Binding to the DUF5753 domain-containing protein from Nocardia terpenica: worked mutants of a small helical binder

The target is the DUF5753 domain-containing protein from Nocardia terpenica.

Target sequence: MSLADVEVAVYDQVVRYRHDHGIAAFAEATNLVVVRAGLVDAIQMSHALGQLVRAELARRALVTPAVLNIGTGTITFITEGAGSDSRPVRFFTVPHPHVHAIRTATGSPIVLPGPADDLHVWRDPPTGTLRPEFRVVESITCEAAAQVWRRTVRRSCLRAASEGPGELGS

Starting binder, the first parent: SEEEAEELLKEILSEMDEEELLEEFAEFYEAFEKLFNENKGNFWRISRIYERVMAIFDKQYERFLEQ

Predicted starting complex, target first:
């Protein structure tokens, strides 16, 4: 595909995001398709956490646009804008490799799948213009993280038990 | 290069036990949180680096999950 063909395809995708989904996307200099956080926001998280969050969103019939980075496994959920929110970017007080999540700050570019991008694909594509509120996805994320964290604590207790007598409960 | 730095990080982390790895992760996570909050306009660039580093930690931690 020539550079001109890529640029036309990128433009067409930007128009579709704007027209079909109400996402104020634009093409940046490297032909990535992005939107600036504000009217929409995003929560980016580890693959394992993202799969739990996806399952819960589906259970609640809150189908949320979800971007997968196929290189890292990271899942990014696109939400309605969080409004004025000064909270830290991380959600969790005890950092753990499998329960990390960050949120966008106002003005931050969010990468969307586009024709010039081999890494970002829709895991769950947008279906119209409706998106869940940021706080709903945030709450589900925190609940899913607690589940992953509880598994980690149980495993540590089992390891301690194997190093000495007795079994530790949760 | 980015690739060289990532390979070095993988090598260093591969020598750590679970406690050391979790402590190192916490230090990286706090550093990134500070970078994000101090550089909100650069979120995308920082998030790309963050994402790759976190994936390395995720992979290294798998050594301790399937016991």
């Amino acid at each position: 595909m020539s550079l001109a063909d890529v640029e036309v395809a990128v433009y067409d995708q930007v128009v579709r995001y704007r027209h079909d989904h109400g996402i104020a996307a634009f093409a940046e200099a490297t032909n990535l398709v992005v939107v600036r956080a504000g009217l929409v926001d995003a929560i980016q998280m580890s693959h394992a956490l993202g799969q739990l969050v996806r399952a819960e969103l589906a259970r609640r019939a809150l189908v949320t646009p979800a971007v997968l980075n196929i290189g890292t496994g990271t899942i990014t959920f696109i939400t309605e804008g969080a409004g004025s929110d000064s909270r830290p970017v991380r959600f969790f007080t005890v950092p753990h490799p499998h329960v990390h999540a960050i949120r966008t700050a106002t003005g931050s570019p969010i990468v969307l799948p586009g024709p010039a991008d081999d890494l970002h694909v829709w895991r769950d594509p947008p279906t119209g213009t409706l998106r869940p509120e940021f706080r709903v996805v945030e709450s589900i994320t925190c609940e899913a993280a607690a589940q992953v964290w509880r598994r980690t604590v149980r495993r540590s207790c089992l390891r301690a038990a194997s190093e000495g007598p007795g079994e530790l409960g949760s | 290069s980015e690739e060289e730095a990532e390979e070095l990080l993988k090598e260093i982390l591969s020598e750590m036990d679970e406690e050391e790895l979790l402590e190192e992760f916490a230090e990286f996570y706090e550093a990134f949180e500070k970078l994000f909050n101090e550089n909100k306009g650069n979120f995308w660039r920082i998030s790309r680096i963050y994402e790759r580093v976190m994936a390395i930690f995720d992979k290294q931690y798998e050594r301790f999950l399937e016991q």

Every structure and every outcome below is computed; none has been measured in an assay.

Is the mutant carrying Glu51 to Asp, Asp58 to Glu and Phe64 to Tyr, all on the binder's third helix, predicted to bind worse than the parent?

Result: No, the two are predicted to be comparable, and the parent stays. Glu51 hydrogen-bonds to target Asn69, Thr72 and Thr74; Asp51 keeps the bonds to Asn69 and Thr74. Asp58 packs on target His98, while Glu58 shifts to Pro97 and His100. Phe64 gives up a backbone hydrogen bond to Arg155. Keeping the acid at 51 and 58 probably preserves much of the polar contact.

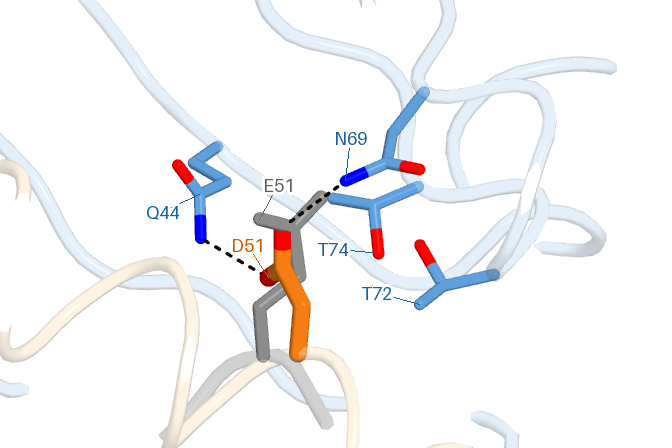
Glu51 to Asp, with the old side chain gray, the new one orange and target residues Asn69, Thr72 and Thr74 among those in blue. Each close-up shows one of several predicted models, with close polar atoms joined by dashes; the discussion ignores those that don't recur across predictions.

Characterise the predicted effect of Glu33 to Gln on the second helix, together with Tyr50 to Leu and Glu62 to Arg on the third.

Result: Unfavourable: predicted binding suffers, and the parent is kept. Gln33 still packs on target Arg90 but loses the salt bridge, as expected when a charge is removed. Leu50 has no steady contact, where Tyr50 hydrogen-bonds to His100 and packs on Ile102. Residue 62 only grazes His98 in both versions. The three replacements came together, so the blame cannot be divided.

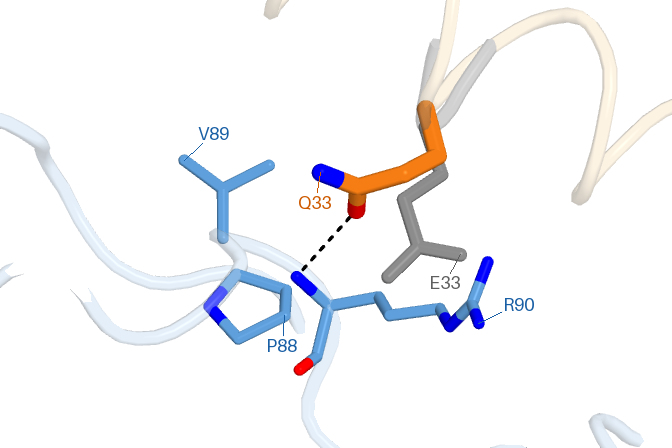
Glu33 to Gln, shown with target residues Pro88, Val89 and Arg90.

Compare the Phe25 to Asp mutant, changed on the second helix, with the parent: which is predicted to bind the target more tightly?

Result: The parent does, by a large margin, and it remains in place. Phe25 packs on target Pro95, His96, Pro97 and His100. With Asp25 the model no longer places the binder reliably, so there are no new contacts to read. A small charged side chain is likely a poor substitute for a broad aromatic one on this proline-rich surface.

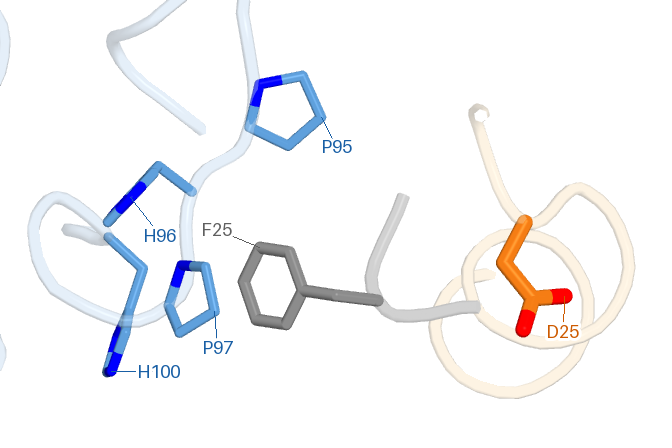
Phe25 to Asp, laid onto the earlier design's pose, near target residues Pro95, His96, Pro97 and His100.

Is the Tyr61 to Arg mutant, changed on the third helix, predicted to bind worse than the parent?

Result: Yes, far worse, so the parent carries on. Tyr61 packs on target His96, Pro97 and His98 and hydrogen-bonds to His96 and Arg155. Arg61 leaves the predicted complex without a dependable arrangement. Its positive charge, close to target Arg155, is a plausible reason.

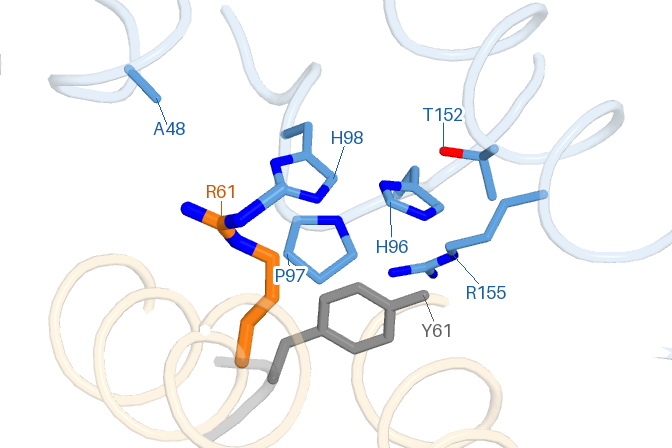
Tyr61 to Arg, with target residues His96, Pro97, His98 and Arg155 among those drawn.

Characterise the predicted effect of Lys40 to Ser, in the loop between the second and third helices.

Result: Favourable: predicted binding improves greatly, and this mutant becomes the parent. Lys40 packs on target Ala105; Ser40 makes no steady contact, but neighbouring Phe43 now packs on Ala105. Perhaps the smaller side chain makes room for that greasy contact, though one added contact hardly accounts for so large a gain.

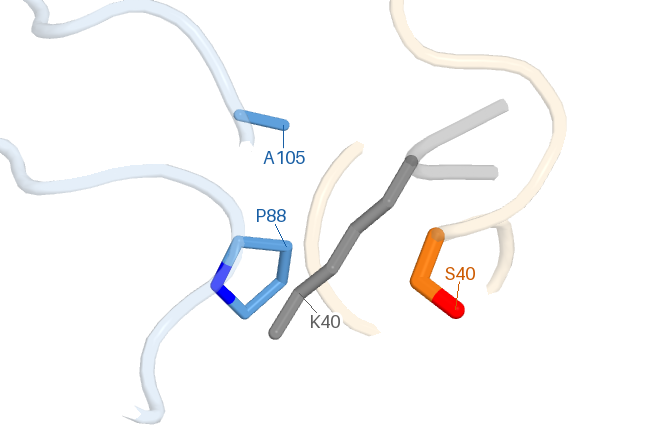
Lys40 to Ser, shown with target residues Pro88 and Ala105.

Compare the Tyr50 to Arg mutant, changed on the third helix, with the new parent: which is predicted to bind more tightly?

Result: The parent does, by far, and it is retained. Tyr50 hydrogen-bonds to target His100 and packs on Ile102. Once Arg50 replaces it, the predicted binding arrangement is no longer trustworthy. A charged side chain probably suits the greasy Ile102 less well than an aromatic ring.

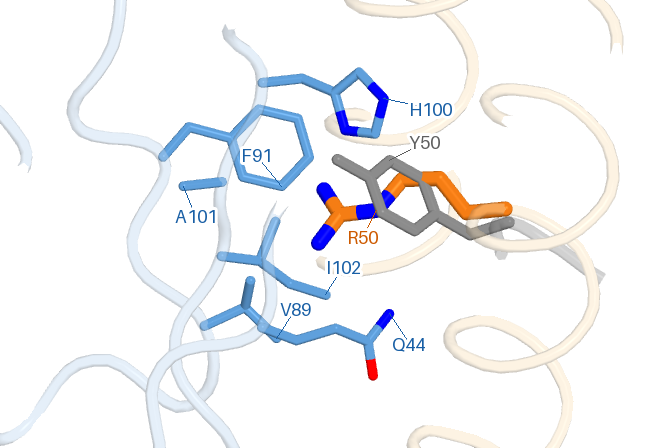
Tyr50 to Arg, laid onto the earlier design's pose, with target residues His100, Ala101 and Ile102 among those drawn.

Is the mutant with Phe57 to Tyr, Asp58 to Phe and Leu65 to Met, all on the third helix, predicted to bind worse than the parent?

Result: Yes, far worse, and the parent is unchanged. In the parent, Phe57 only brushes target Pro97, Asp58 hydrogen-bonds to His98 and packs on it, and Leu65 also packs on His98. The mutant yields no reliable placement. Losing the acid beside His98 may matter, but no single replacement can be held responsible.

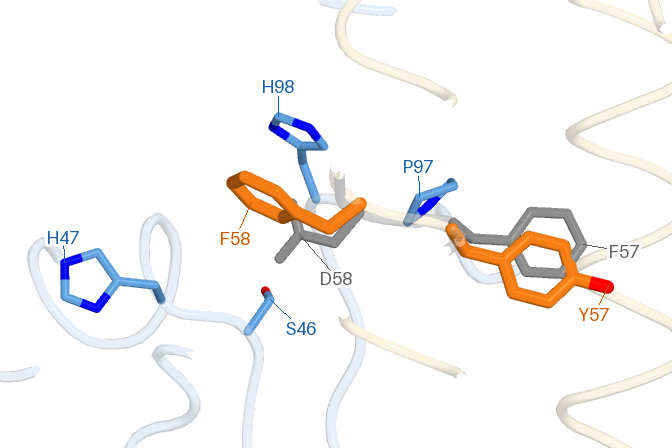
Phe57 to Tyr and Asp58 to Phe, shown with target residues Ser46, His47, Pro97 and His98.

Characterise the predicted effect of Phe25 to Leu on the second helix, combined with Glu51 to Pro and Leu65 to Glu on the third.

Result: Unfavourable: predicted binding suffers badly, and the parent holds. Leu25 keeps target Pro95, His96 and Pro97 but loses His100. Pro51 swaps the contacts with Thr72 and Thr74, and the hydrogen bonds to those two and Asn69, for packing on Gln44. Glu65 hydrogen-bonds to His98, yet Asp58 and Tyr61 no longer pack there. Proline generally disfavours the middle of a helix, a possible contributor within this mixed result.

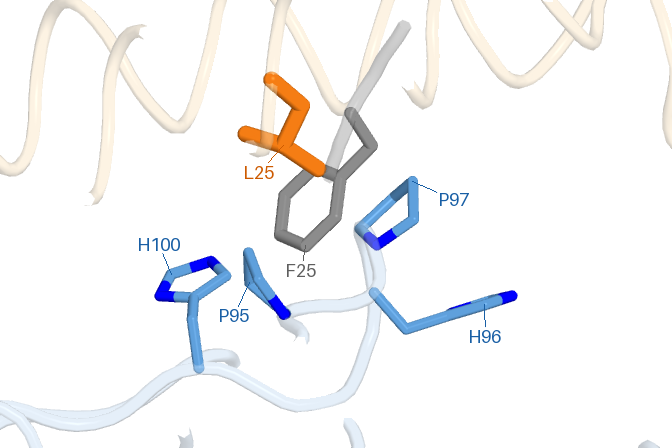
Phe25 to Leu, shown with target residues Pro95, His96, Pro97 and His100.

Compare the mutant carrying Arg48 to Leu, Tyr50 to Ile and Met54 to Arg, all on the third helix, with the parent: which is predicted to bind more tightly?

Result: The parent does, by a wide margin, and it stays. Arg54 adds packing on target Ser46 and hydrogen bonds to Thr74 and His100, but Ile50 loses Tyr50's contacts with His100 and Ile102. Phe43 also leaves Ala105. Residue 48 makes no steady contact either way. Ile cannot replace the tyrosine's hydrogen bond, which may outweigh the gains, though the replacements are not separated.

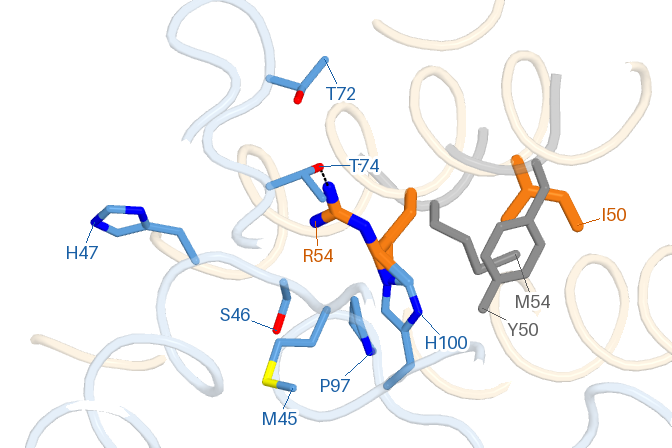
Tyr50 to Ile and Met54 to Arg, with target residues Ser46, Thr74 and His100 among those drawn.

Is the mutant with Glu24 to Leu on the second helix, Ser40 to Arg in the loop and Arg45 to Lys on the third helix predicted to bind worse than the parent?

Result: Yes, worse, so the parent is kept. None of the three original side chains holds a steady target contact, and Arg40 merely grazes target Ala105. Tyr29 even gains packing on Arg90, and Trp44 on Leu32. The contacts do not explain the decline.

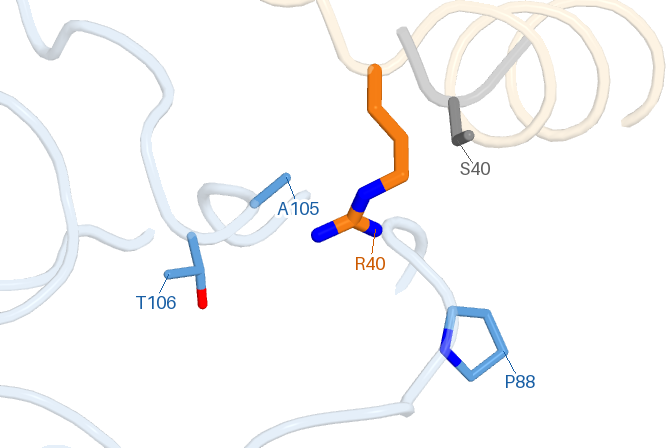
Ser40 to Arg, shown with target residues Pro88, Ala105 and Thr106.

Characterise the predicted effect of Asn37 to Glu on the second helix, Ser40 to Arg in the loop and Trp44 to Phe on the third helix.

Result: Unfavourable: predicted binding drops sharply, and the parent survives. Phe44 keeps the packing on target Pro109 and Val111. Glu37 lightly meets Arg87, Pro88 and Val89, Arg40 again only skims Ala105, and Tyr29 gains Arg90. Nothing in these contacts accounts for the large loss.

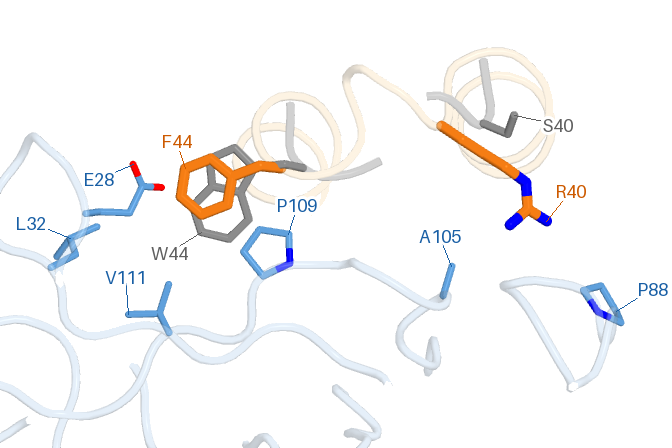
Ser40 to Arg and Trp44 to Phe, with target residues Ala105, Pro109 and Val111 among those drawn.

Compare the Tyr61 to Phe mutant, changed on the third helix, with the parent: which is predicted to bind more tightly?

Result: The parent does, by far, and it continues. Phe61 still packs on target His96, Pro97 and His98, but the hydrogen bond to Arg155 is gone. Elsewhere, Phe43 loses Ala105 and Asp58 loses its backbone hydrogen bond to His98. Since this replacement removes only a hydroxyl, that polar group appears to matter as well as the ring.

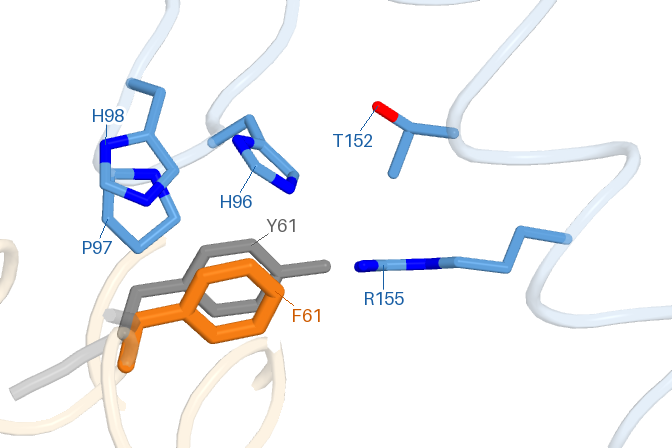
Tyr61 to Phe, with target residues His96, Pro97, His98 and Arg155 among those drawn.

Is the mutant with Glu33 to Asn on the second helix and Trp44 to Phe and Phe64 to Ile on the third predicted to bind worse than the parent?

Result: No, it is predicted to be better, and it becomes the parent. Glu33 packs on target Phe91, whereas Asn33 packs on and hydrogen-bonds to Arg90. Glu30 gains a salt bridge with Arg90, and Tyr29 gains packing there and a hydrogen bond to the backbone of Phe92. Phe44 retains Pro109 and Val111; Ile64 loses a faint touch on Arg155. The richer polar contact around Arg90 may help, but the credit is shared.

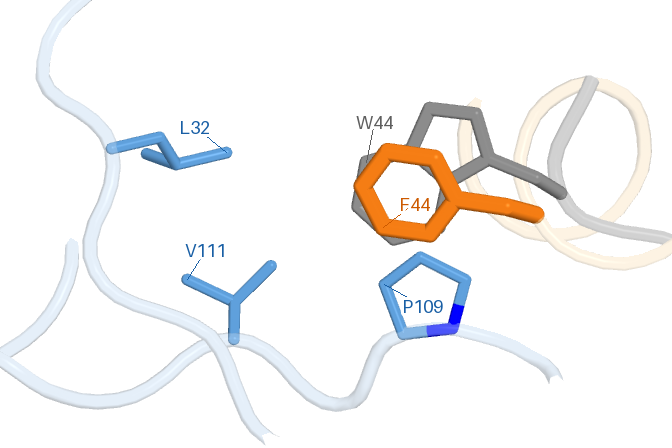
Trp44 to Phe, shown with target residues Leu32, Pro109 and Val111.

Characterise the predicted effect of Phe25 to Asn on the second helix, with Phe44 to Tyr and Glu62 to Val on the third.

Result: Unfavourable: predicted binding falls severely, and the parent remains. Phe25 packs on target Pro95, His96 and Pro97, Phe44 on Pro109 and Val111, and Glu62 hydrogen-bonds to His98. The mutant has no reliably predicted interface. Small, polar Asn25 probably fills the proline-rich patch poorly, although the other two replacements may contribute.

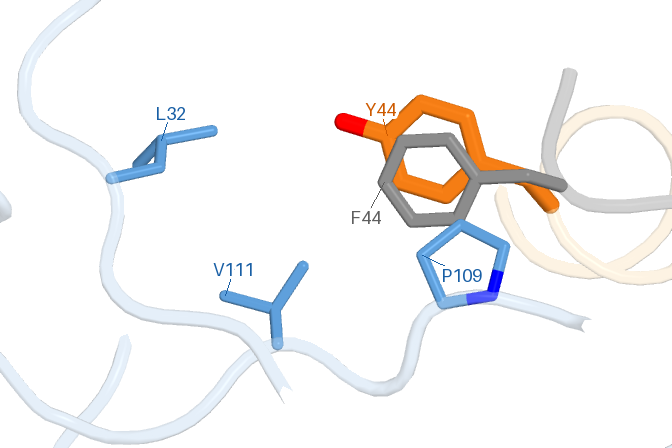
Phe44 to Tyr, shown with target residues Leu32, Pro109 and Val111.

Compare the mutant carrying Asn37 to Asp on the second helix and Tyr50 to Arg and Asp58 to Glu on the third with the parent: which is predicted to bind more tightly?

Result: The parent does, by a large margin, and it is carried on. Asn37 has no steady contact to lose, but Tyr50 bonds to target His100 and packs on Ile102, and Asp58 bonds to and packs on His98. The mutant's placement is too uncertain to interpret. Arg50 is a likely contributor, since that replacement alone also fared far worse in an earlier parent.

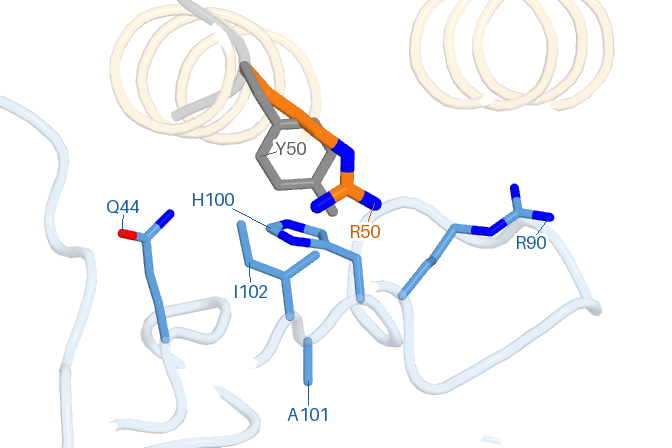
Tyr50 to Arg, laid onto the earlier design's pose, with target residues His100, Ala101 and Ile102 among those drawn.

Is the Asp58 to Glu mutant, changed on the third helix, predicted to bind worse than the parent?

Result: Yes, far worse, and the parent stands. Glu58 still packs on target His98 and adds Ser46, but its hydrogen bond moves from His98 to His100. Tyr61 loses its bond to Arg155, and Tyr29 exchanges Pro95 for His100. The charge is unchanged, so the extra length is the likelier problem. The same replacement sat in the first, comparable mutant, so its cost may depend on the surrounding sequence.

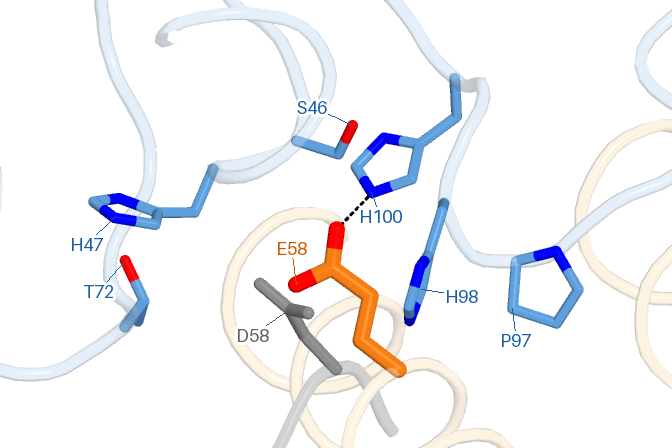
Asp58 to Glu, with target residues Ser46, His98 and His100 among those drawn.

The best design overall is therefore the parent with Asn33, Ser40, Phe44 and Ile64, predicted to bind far better than the starting binder.

Final binder: SEEEAEELLKEILSEMDEEELLEEFAEFYEAFNKLFNENSGNFFRISRIYERVMAIFDKQYERILEQ

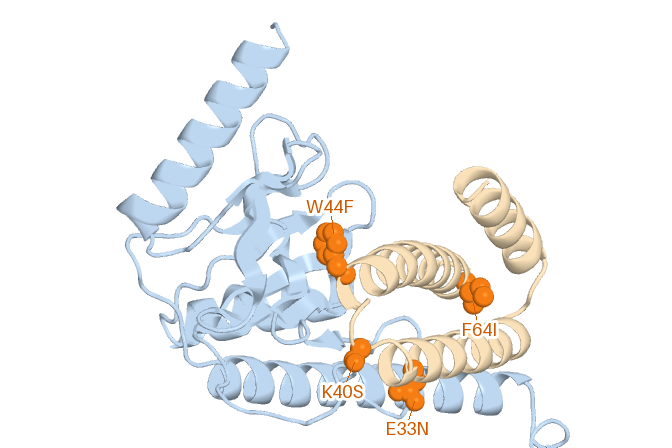
The whole final complex, target pale blue and binder pale orange, with side chains that differ from the start as orange spheres.

What does this target want from a binder? The predictions favor an aromatic Phe25 against target Pro95, His96 and Pro97; Asp fails there alone, and Leu and Asn fail in company. They favor Tyr at 61, where both ring and hydroxyl seem useful, and Tyr at 50, which meets His100 and Ile102. Arg is strongly disfavored at either position. Asp58 suits His98 in the final design, with Glu a poor exchange there. Near target Arg90, Asn33 and Glu30 make a promising polar pair, though Asn33 was tested only in company. Phe44 can cover Pro109 and Val111, but its own effect is unresolved. In the loop, small Ser40 is favored over Lys; Arg40 appears only in losing combinations, so it is best treated with caution. Above all, avoid trading a well-placed aromatic for charge, and do not assume that more contacts mean better predicted binding.